Design review of a minibinder against a TIGR03067 domain-containing protein

The binder covers a surface of this TIGR03067 domain-containing protein formed mostly by β-strands and loops, with exposed nonpolar side chains bordered by lysines and arginines. Every structure, gain, loss and tie described here is a computational estimate, not a measurement.

Target sequence: MTWQPAIVMMTGLFAAIASGAEDVESETKKIQGTWVLASTESDGKAVASESLKGREVRLVFEDDRVIARMGEKSVSLGTFKLDPSRTPRWYDRIYSDDSLRRGIYRLEGDSLTICLAGIGKDRPTAFGTKQGDGLSLLVYKREKP

Starting binder, 79 residues: MEEEGELEYGEDEDGNQVAILRFKRGDEENILYLIENKNGDLKAFYTPDKDFKDEFEKKVTFPKPPKEWADILQVLKII

Co-folded model of the target and the binder:
Amino acid sequence: MTWQPAIVMMTGLFAAIASGAEDVESETKKIQGTWVLASTESDGKAVASESLKGREVRLVFEDDRVIARMGEKSVSLGTFKLDPSRTPRWYDRIYSDDSLRRGIYRLEGDSLTICLAGIGKDRPTAFGTKQGDGLSLLVYKREKP
Amino acid sequence: MEEEGELEYGEDEDGNQVAILRFKRGDEENILYLIENKNGDLKAFYTPDKDFKDEFEKKVTFPKPPKEWADILQVLKII
């Protein structure tokens, strides 16, 4: 038995630091791919997924990029960043002119929920919208390959 | 999809096609605009109206923008 308590303390500290970086990388990897918009709510007003019939709205995450797909058209929205160390977990969307929408996300298997504020507005603290608050609540389901 | 903002269509100085949707979010006017370059690549930009600069040199009011572009902008407003 040749190891010391200091070695254990250093291992613990290294694991904590690595865990933070690995959580961001792991969550960013999990969100990759194509997500079909299932429902949306804005200003306390819900839109059922059936009302989007005939519109195949998809959100695509590729590396740090966010792409909207509607039929055969693809539109580059910009980039995204996650911070899963926050509660609720943080989602940022950065448009091509560096304008920022602050949000929160919940990623549970094949379900992705995002609550987004307007450009330059404060980050939401809960998954929901109210009339006049300028928030959007978006529920996506993973598209199978 | 019935709720819309004020839609404009034109070209920038480089010949890119540009469509612009002005709408309210909360208490502020916002601008969402769609740019198609000559290769057909589409990008979306989203800025508060107070920061918007009209970067295109002319507007094409006829023909009207493709209906598809109006629909795209309304979806981008939602997502």
């Amino acid at each position: 038995m040749t190891w010391q308590p200091a070695i254990v303390m250093m291992t613990g500290l290294f694991a904590a630091i690595a865990s933070g970086a690995e959580d961001v990388e792991s969550e960013t990897k999990k969100i990759q791919g194509t997500w079909v918009l299932a429902s949306t709510e804005s200003d306390g007003k819900a839109v059922a997924s059936e009302s989007l019939k005939g519109r195949e709205v998809r959100l695509v995450f590729e590396d740090d990029r966010v792409i909207a797909r509607m039929g055969e058209k693809s539109v580059s929205l910009g980039t995204f960043k996650l911070d899963p160390s926050r509660t609720p977990r943080w989602y940022d969307r950065i448009y091509s002119d560096d304008s920022l929408r602050r949000g929160i996300y919940r990623l549970e298997g094949d379900s992705l929920t995002i609550c987004l504020a307007g450009i330059g507005k404060d980050r939401p603290t809960a998954f929901g919208t109210k009339q006049g608050d300028g928030l959007s609540l978006l529920v996506y389901k993973r598209e199978k390959p | 999809m019935e709720e819309e903002g004020e839609l404009e269509y034109g070209e920038d100085e480089d010949g890119n096609q540009v469509a612009i949707l002005r709408f309210k979010r909360g208490d502020e006017e916002n601008i969402l605009y769609l740019i198609e370059n000559k290769n057909g690549d589409l990008k979306a930009f989203y800025t508060p109206d107070k920061d918007f600069k009209d970067e295109f040199e002319k507007k094409v009011t006829f023909p009207k923008p493709p209906k598809e572009w109006a629909d795209i902008l309304q979806v981008l407003k939602i997502i």

The binder's fourth strand pairs with the target's backbone at Ser76 and runs on toward target Tyr95 and Ile119. The binder's helix lies over target Val57 and Met70, and its acidic residues form salt bridges with target Arg55, Lys73 and Lys121. Each mutant carries binder swaps made on the incumbent, the best design so far, which is initially the starting binder.

The first mutant is Ile78→Asp + Ile79→Val. Ile78 ends the helix against target Thr40, and the backbone of Ile79 hydrogen-bonds to target Arg93. The takeaway is that predicted binding holds steady, so the incumbent stays. Asp78 touches target Val47 instead, and Val79 keeps the backbone bond, which probably asks little of the side chain.

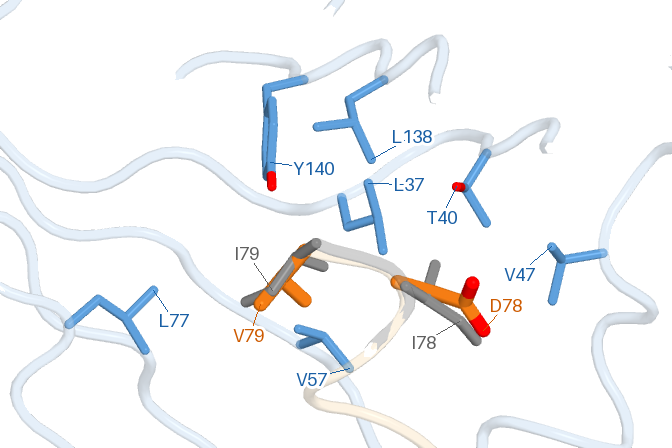
Ile78→Asp and Ile79→Val near target Thr40, Val47 and Leu138, with old side chains gray, new ones orange and target residues blue. These views use one predicted model apiece and draw its polar contacts as dashes; the description keeps to bonds found in a majority of the models.

Next is Leu42→Phe + Ala44→Ile + Asp71→Leu + Ile72→Leu. Leu42 rests on target Lys73 and Val75 and, like Ala44, pairs with the backbone of target Ser76. Asp71 forms the salt bridge to target Arg55, and Ile72 contacts target Met70 and Lys73. Computationally, this mutant binds less well than the incumbent. Phe42 keeps the old contacts, while Ile44 meets target Val75, Leu77 and Tyr95 but loses its backbone bond. The Arg55 bridge also goes, and Leu72 leaves target Lys73. Extra bulk may be disturbing the strand pairing.

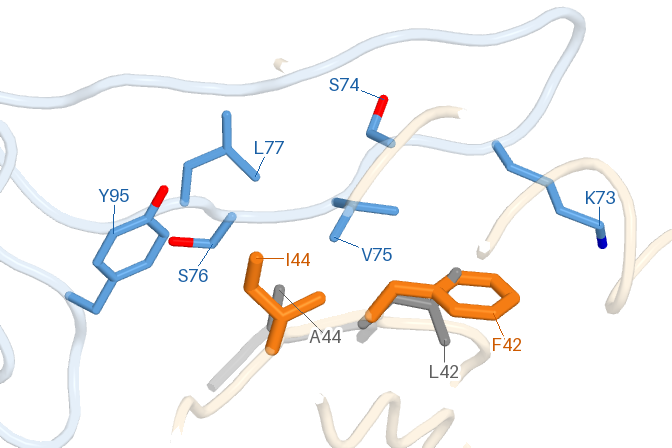
Leu42→Phe and Ala44→Ile beside target Lys73, Val75, Ser76 and Tyr95.

In Met1→Ile + Glu28→Ile + Glu36→Phe + Tyr46→Arg, Met1 and Glu36 only graze target Ser51 and Lys73, respectively. Glu28 makes the salt bridge to target Lys121, and Tyr46 lies against target Tyr95, Arg101 and Ile119. With these swaps, predicted binding comes out far weaker, and the binder cannot be placed reliably. Removing two acids and setting an arginine near target Arg101 plausibly clashes with the positive charge there.

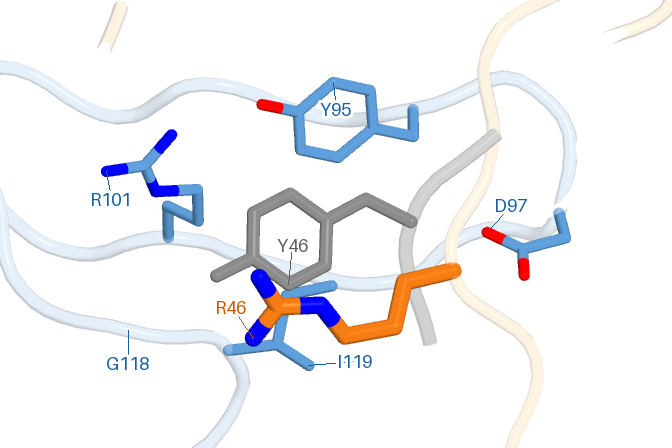
Tyr46→Arg near target Tyr95, Arg101 and Ile119.

Asn30→Glu + Ile78→Tyr alters a strand residue that brushes target Ile119 and the helix residue on target Thr40. This variant gains predicted affinity and becomes the incumbent. Glu30 lies against target Ile119 and hydrogen-bonds to its backbone. Tyr78 spreads across target Thr40, Ser42, Val47 and Leu52, with its own backbone bonded to target Ser136. Both longer side chains seem to reach underused surface, though their contributions cannot be separated.

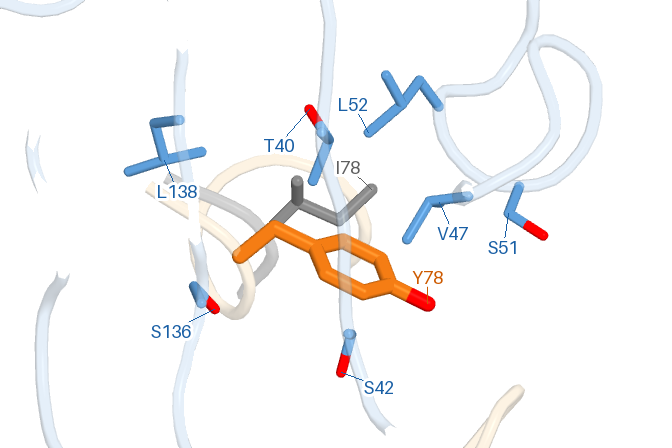
Ile78→Tyr among target Thr40, Ser42, Val47, Leu52 and Ser136.

Phe52→Leu + Ile72→Met changes a loop residue with no lasting target contact and the helix residue on target Met70 and Lys73. The prediction places it level with the incumbent, which is retained. Leu52 of the binder stays out of the interface, and Met72 touches the same partners, suggesting that a flexible nonpolar chain serves about as well there.

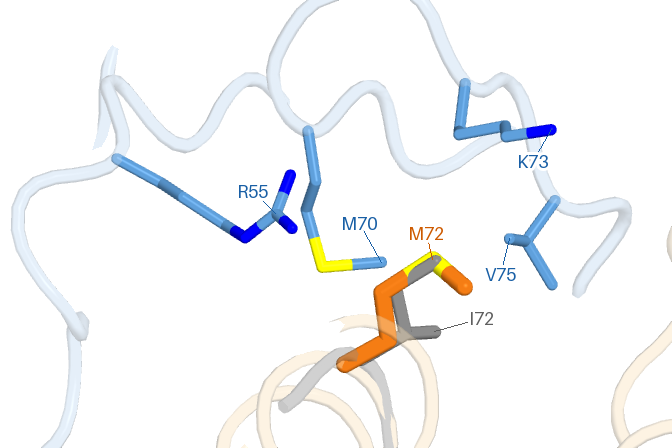
Ile72→Met beside target Met70, Lys73 and Val75.

Leu42→Arg + Asp71→Asn replaces the leucine on target Lys73 and Val75 and the aspartate that now touches target Lys53 as well as Arg55. The takeaway is that predicted binding deteriorates. Arg42 preserves the strand pairing but brings positive charge close to target Lys73, and Asn71 makes no persistent contact. Either the repulsion or the lost salt bridge could be responsible.

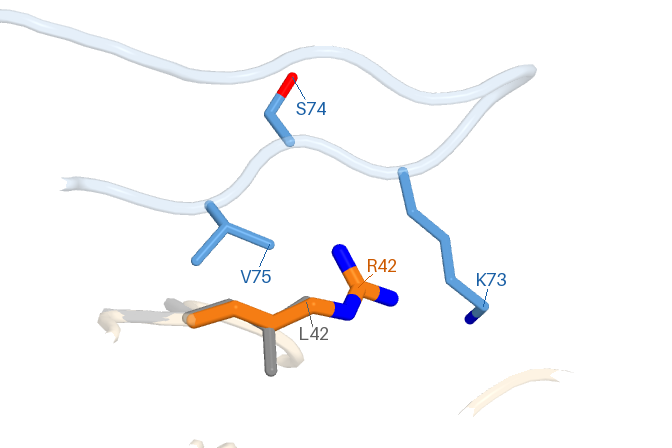
Leu42→Arg beside target Lys73, Ser74 and Val75.

Glu28→Gln + Leu32→Val removes the charge paired with target Lys121 and shortens a residue outside the interface. Computationally, this mutant binds comparably to the incumbent and does not displace it. Gln28 hydrogen-bonds to target Lys121, and Val32 remains clear of the target. A neutral polar partner apparently suffices for this lysine.

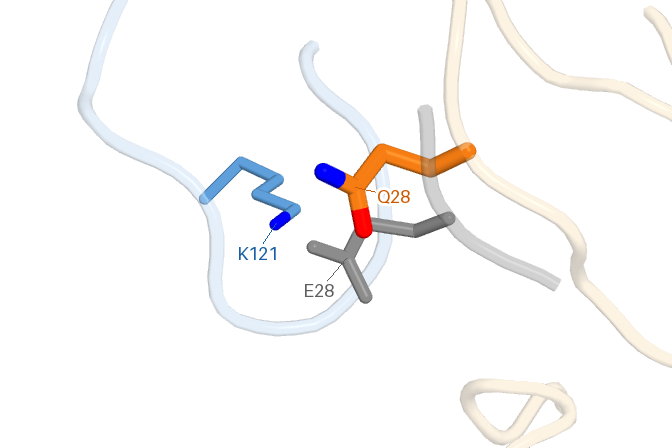
Glu28→Gln next to target Lys121.

In Leu34→Ile + Tyr46→Glu + Gln74→Tyr + Tyr78→Arg, Leu34 touches target Val75 and Gln74 touches target Lys53. Tyr46 sits on target Tyr95 and Ile119, and Tyr78 covers the patch around target Thr40. With these swaps, predicted binding comes out about equal, leaving the incumbent in place. Glu46 keeps its neighbors and adds a salt bridge to target Arg101, while Tyr74 stays on target Lys53. Ile34 scarcely reaches target Val75, and Arg78 retains only target Leu52. The new bridge may offset the lost packing.

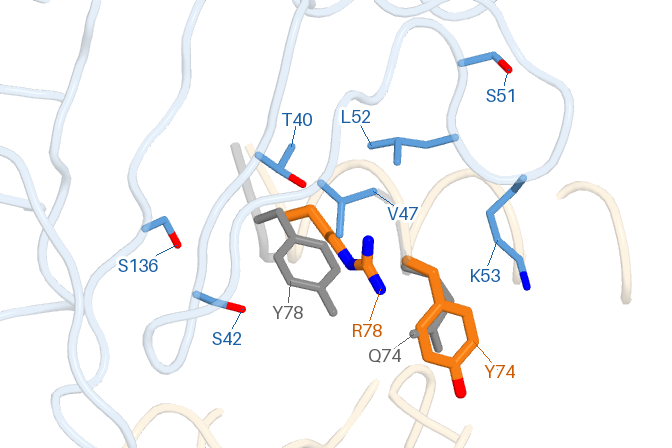
Gln74→Tyr and Tyr78→Arg near target Thr40, Val47, Leu52 and Lys53.

Leu42→Met + Tyr46→Val + Asp71→Asn + Val75→Ile revisits the residues facing target Lys73, Tyr95 and Arg55, respectively, and enlarges the valine on target Leu52, Val57 and Met70. The variant gains predicted affinity and takes over as incumbent. Met42, Val46 and Ile75 keep their predecessors' partners, and Asn71 again gives up the salt bridge. Elsewhere, binder Pro48 meets target Ile119 and binder Lys53 meets target Asp97. A closer nonpolar fit is a plausible cause, though no single swap can be credited. The Arg55 bridge looks dispensable, which casts more suspicion on the earlier Arg42.

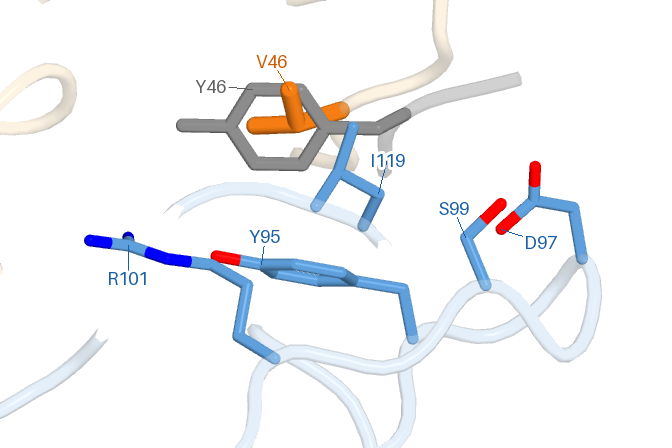
Tyr46→Val near target Tyr95, Ser99, Arg101 and Ile119.

Arg25→Asp + Asp27→Ser + Ala44→Val + Phe45→Leu spans two regions. Arg25 rests on target Gly134 near Arg101, and Asp27 skims target Gly132. Ala44 pairs with target Ser76, and Phe45 contacts target Tyr95 and Asp97. The prediction places this mutant far below the incumbent, with no dependable binding geometry to inspect. A branched residue at 44 may again upset the paired strand, but losing Arg25 or the Phe45 ring could matter as much.

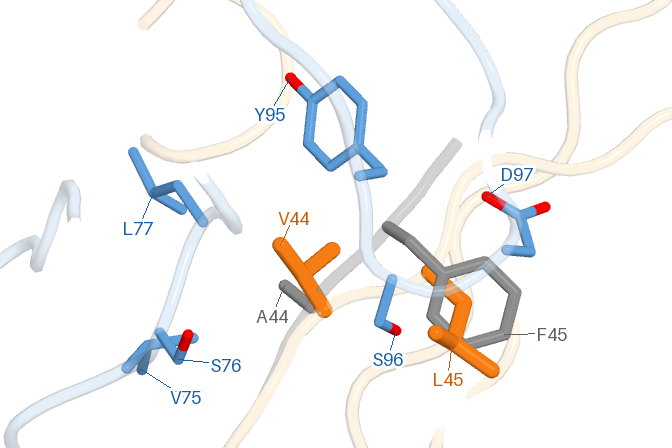
Ala44→Val and Phe45→Leu near target Ser76, Tyr95 and Asp97.

In Leu34→Arg + Val46→Ile + Lys53→Tyr + Ile79→Met, Leu34 touches target Val75, Val46 touches target Tyr95 and Ile119, Lys53 touches target Asp97, and Ile79 bonds to target Arg93. The takeaway is that predicted binding deteriorates sharply. Ile46 keeps its contacts and Met79 adds target Val57, Leu59 and Ala68, but Arg34 and Tyr53 both disengage, and binder Glu30 leaves target Ile119. Trading a nonpolar contact for a charge at 34 and removing the lysine beside an acid are both plausible costs.

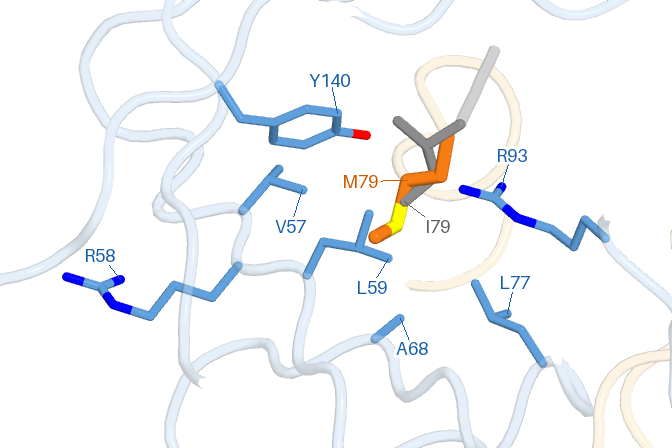
Ile79→Met among target Val57, Leu59, Ala68 and Arg93.

Glu28→Gln + Lys59→Ala repeats the swap opposite target Lys121 and trims a fifth-strand lysine that has no regular target contact. Computationally, this mutant binds far less well than the incumbent. The binder shifts: Gln28, Arg25 and Glu30 lose their holds, while its Glu3 engages target Lys73 and Ser74. Because Gln28 was tolerated in an earlier incumbent, Ala59 is the likelier cause.

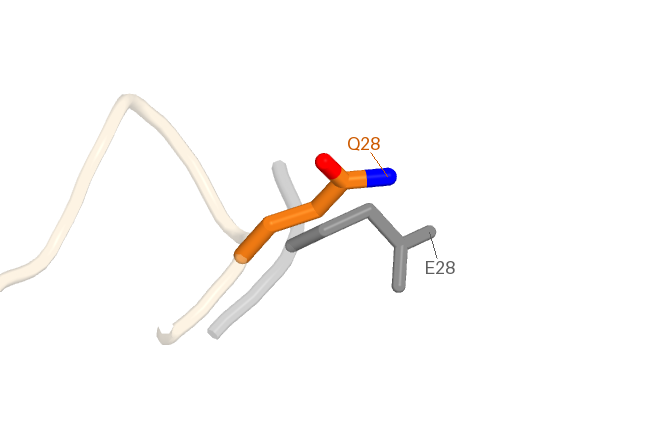
Glu28→Gln with the old binder laid onto the new pose, where no target residue is close enough to be drawn.

Lys59→Ala + Ile72→Met combines the same trim with a change at the isoleucine on target Met70 and Lys73. With this pair, predicted binding comes out far weaker. Met72 keeps its partners, yet the binder shifts similarly, bringing its Glu3 and Gly5 against target Ser74. Met72 was also tolerated before, so Ala59 is the common suspect. The contacts do not explain why, though Lys59 may support the binder's own fold.

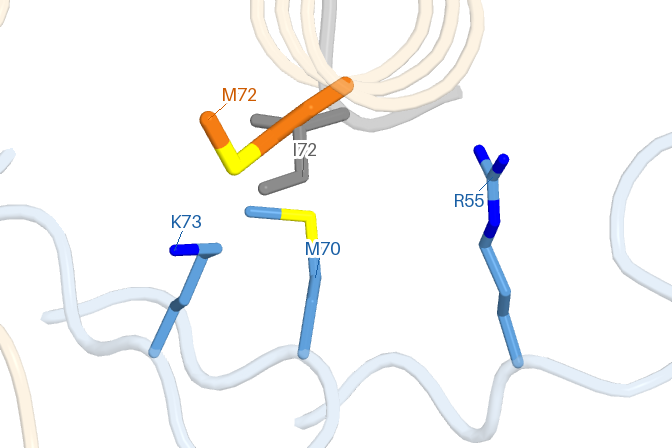
Ile72→Met near target Arg55, Met70 and Lys73.

Met42→Tyr + Leu76→Phe puts rings in place of the methionine on target Lys73 and Val75 and the helix leucine on target Met70. The variant loses much of its predicted affinity. Tyr42 hydrogen-bonds to target Lys73, and Phe76 touches target Ala68, Met70, Val75 and Leu77, while binder Lys53 leaves target Asp97. Despite the added contacts, the rings may be too bulky for this part of the interface.

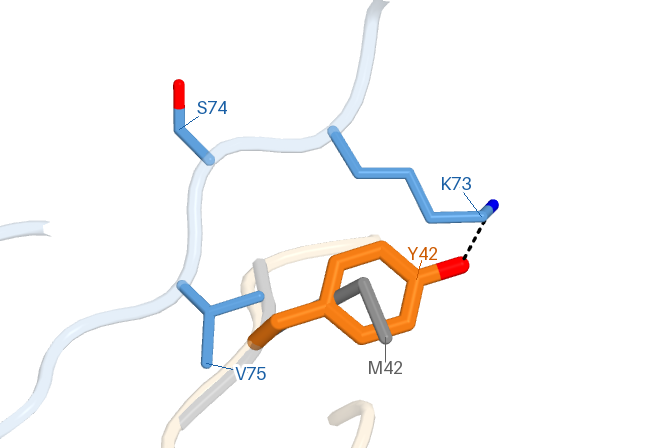
Met42→Tyr beside target Lys73, Ser74 and Val75.

In Ala44→Ser + Lys53→Glu + Glu68→Asp + Lys77→Arg, Ala44 pairs with target Ser76, Lys53 touches target Asp97, Glu68 lies on target Lys73, and Lys77 grazes target Arg101. The prediction places it far below the incumbent. Ser44 keeps the backbone bond and Asp68 switches to a salt bridge with target Arg55, while Glu53 and Arg77 have no stable contact. Reversing the charge opposite target Asp97 is a reasonable suspect, although it is not isolated.

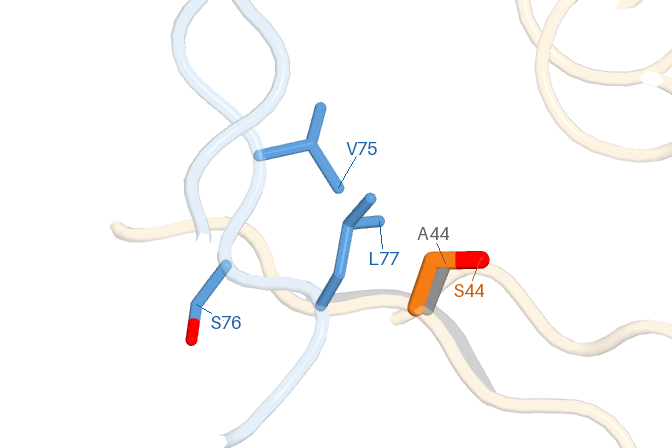
Ala44→Ser beside target Val75, Ser76 and Leu77.

Met42→Gln + Ile75→Leu makes the residue on target Lys73 and Val75 polar and reshapes the one on target Leu52, Val57 and Met70. The takeaway is that predicted binding deteriorates greatly. Gln42 no longer touches target Lys73, Leu75 retains only target Met70, and binder Tyr78 loses its bond to target Ser136. Since valine and isoleucine both span the patch, branching close to the backbone may suit position 75.

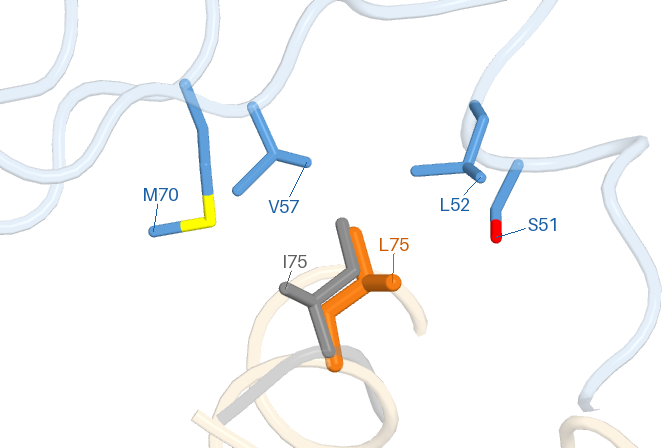
Ile75→Leu near target Leu52, Val57 and Met70.

Arg25→Tyr + Glu30→Lys replaces the arginine on target Gly134 and the glutamate bonded to the backbone of target Ile119. Computationally, this mutant binds far less well than the incumbent. Tyr25 covers target Gly118 and Gly134, but Lys30 hardly reaches target Ile119, and binder Glu28 comes away from target Lys121. Lysine cannot accept a hydrogen bond as glutamate does, and it adds positive charge near a basic loop, which may outweigh any relief from removing Arg25.

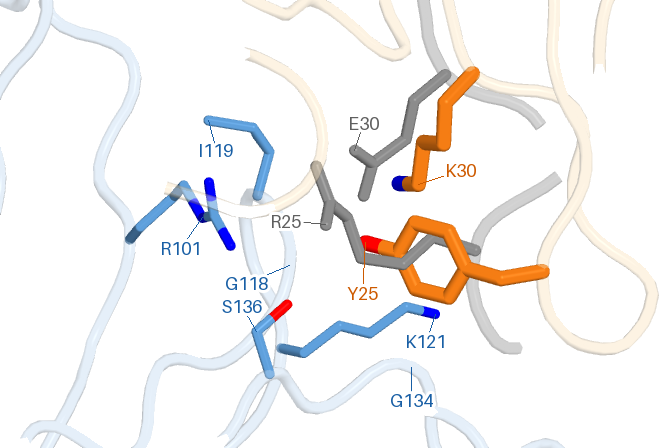
Arg25→Tyr and Glu30→Lys near target Arg101, Ile119, Lys121 and Gly134.

Ala44→Lys + Leu76→Ala lengthens the residue paired with target Ser76 and shortens the one on target Met70. With these swaps, predicted binding comes out weaker. Lys44 keeps the pairing and hydrogen-bonds to target Tyr95, but it sits close to target Arg93 and Arg101. Ala76 loses contact, and binder Val46 loses its backbone bond to target Ser99. Charge repulsion and lost packing probably both contribute.

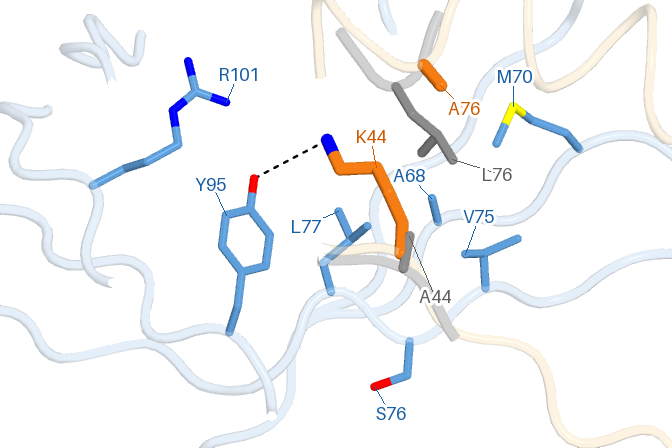
Ala44→Lys and Leu76→Ala near target Met70, Ser76, Tyr95 and Arg101.

The best design overall carries Asn30→Glu + Leu42→Met + Tyr46→Val + Asp71→Asn + Val75→Ile + Ile78→Tyr. It is predicted to bind better than the starting binder, with a confidently modelled interface.

Final binder: MEEEGELEYGEDEDGNQVAILRFKRGDEEEILYLIENKNGDMKAFVTPDKDFKDEFEKKVTFPKPPKEWANILQILKYI

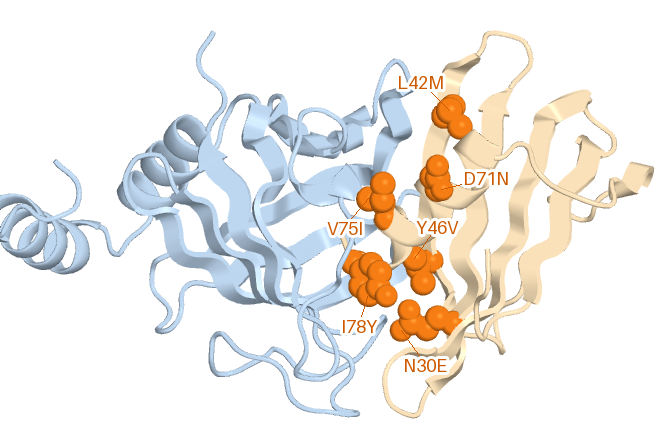
The whole final complex, with the target pale blue, the binder pale orange and the side chains that differ from the start shown as orange spheres.

The predictions favor a binder whose strand pairs with target Ser76 through positions 42 and 44, although grouped swaps leave each individual preference tentative. Position 42 suits a nonaromatic, nonpolar chain such as methionine, and every mutant that replaces Ala44 fares worse. Further along, the favored design keeps Phe45 and has valine at 46 against target Tyr95 and Ile119, where glutamate also appears tolerable. On the helix, the predictions favor isoleucine or methionine at 72, isoleucine at 75 and leucine at 76 around target Met70, with tyrosine at 78 over target Thr40 and Val47.

Around the edge, they favor Glu30 at target Ile119, glutamate or glutamine at 28 facing target Lys121, and Lys53 opposite target Asp97. Binder Arg25 and Lys59 are best kept, even though the first sits near a like charge and the second lies outside the interface. The changes to avoid are new positive charges at binder positions 30, 34, 42, 44 and 46, and aromatic rings at 42 and 76, where bulk accompanies weaker predicted binding even when it adds contacts.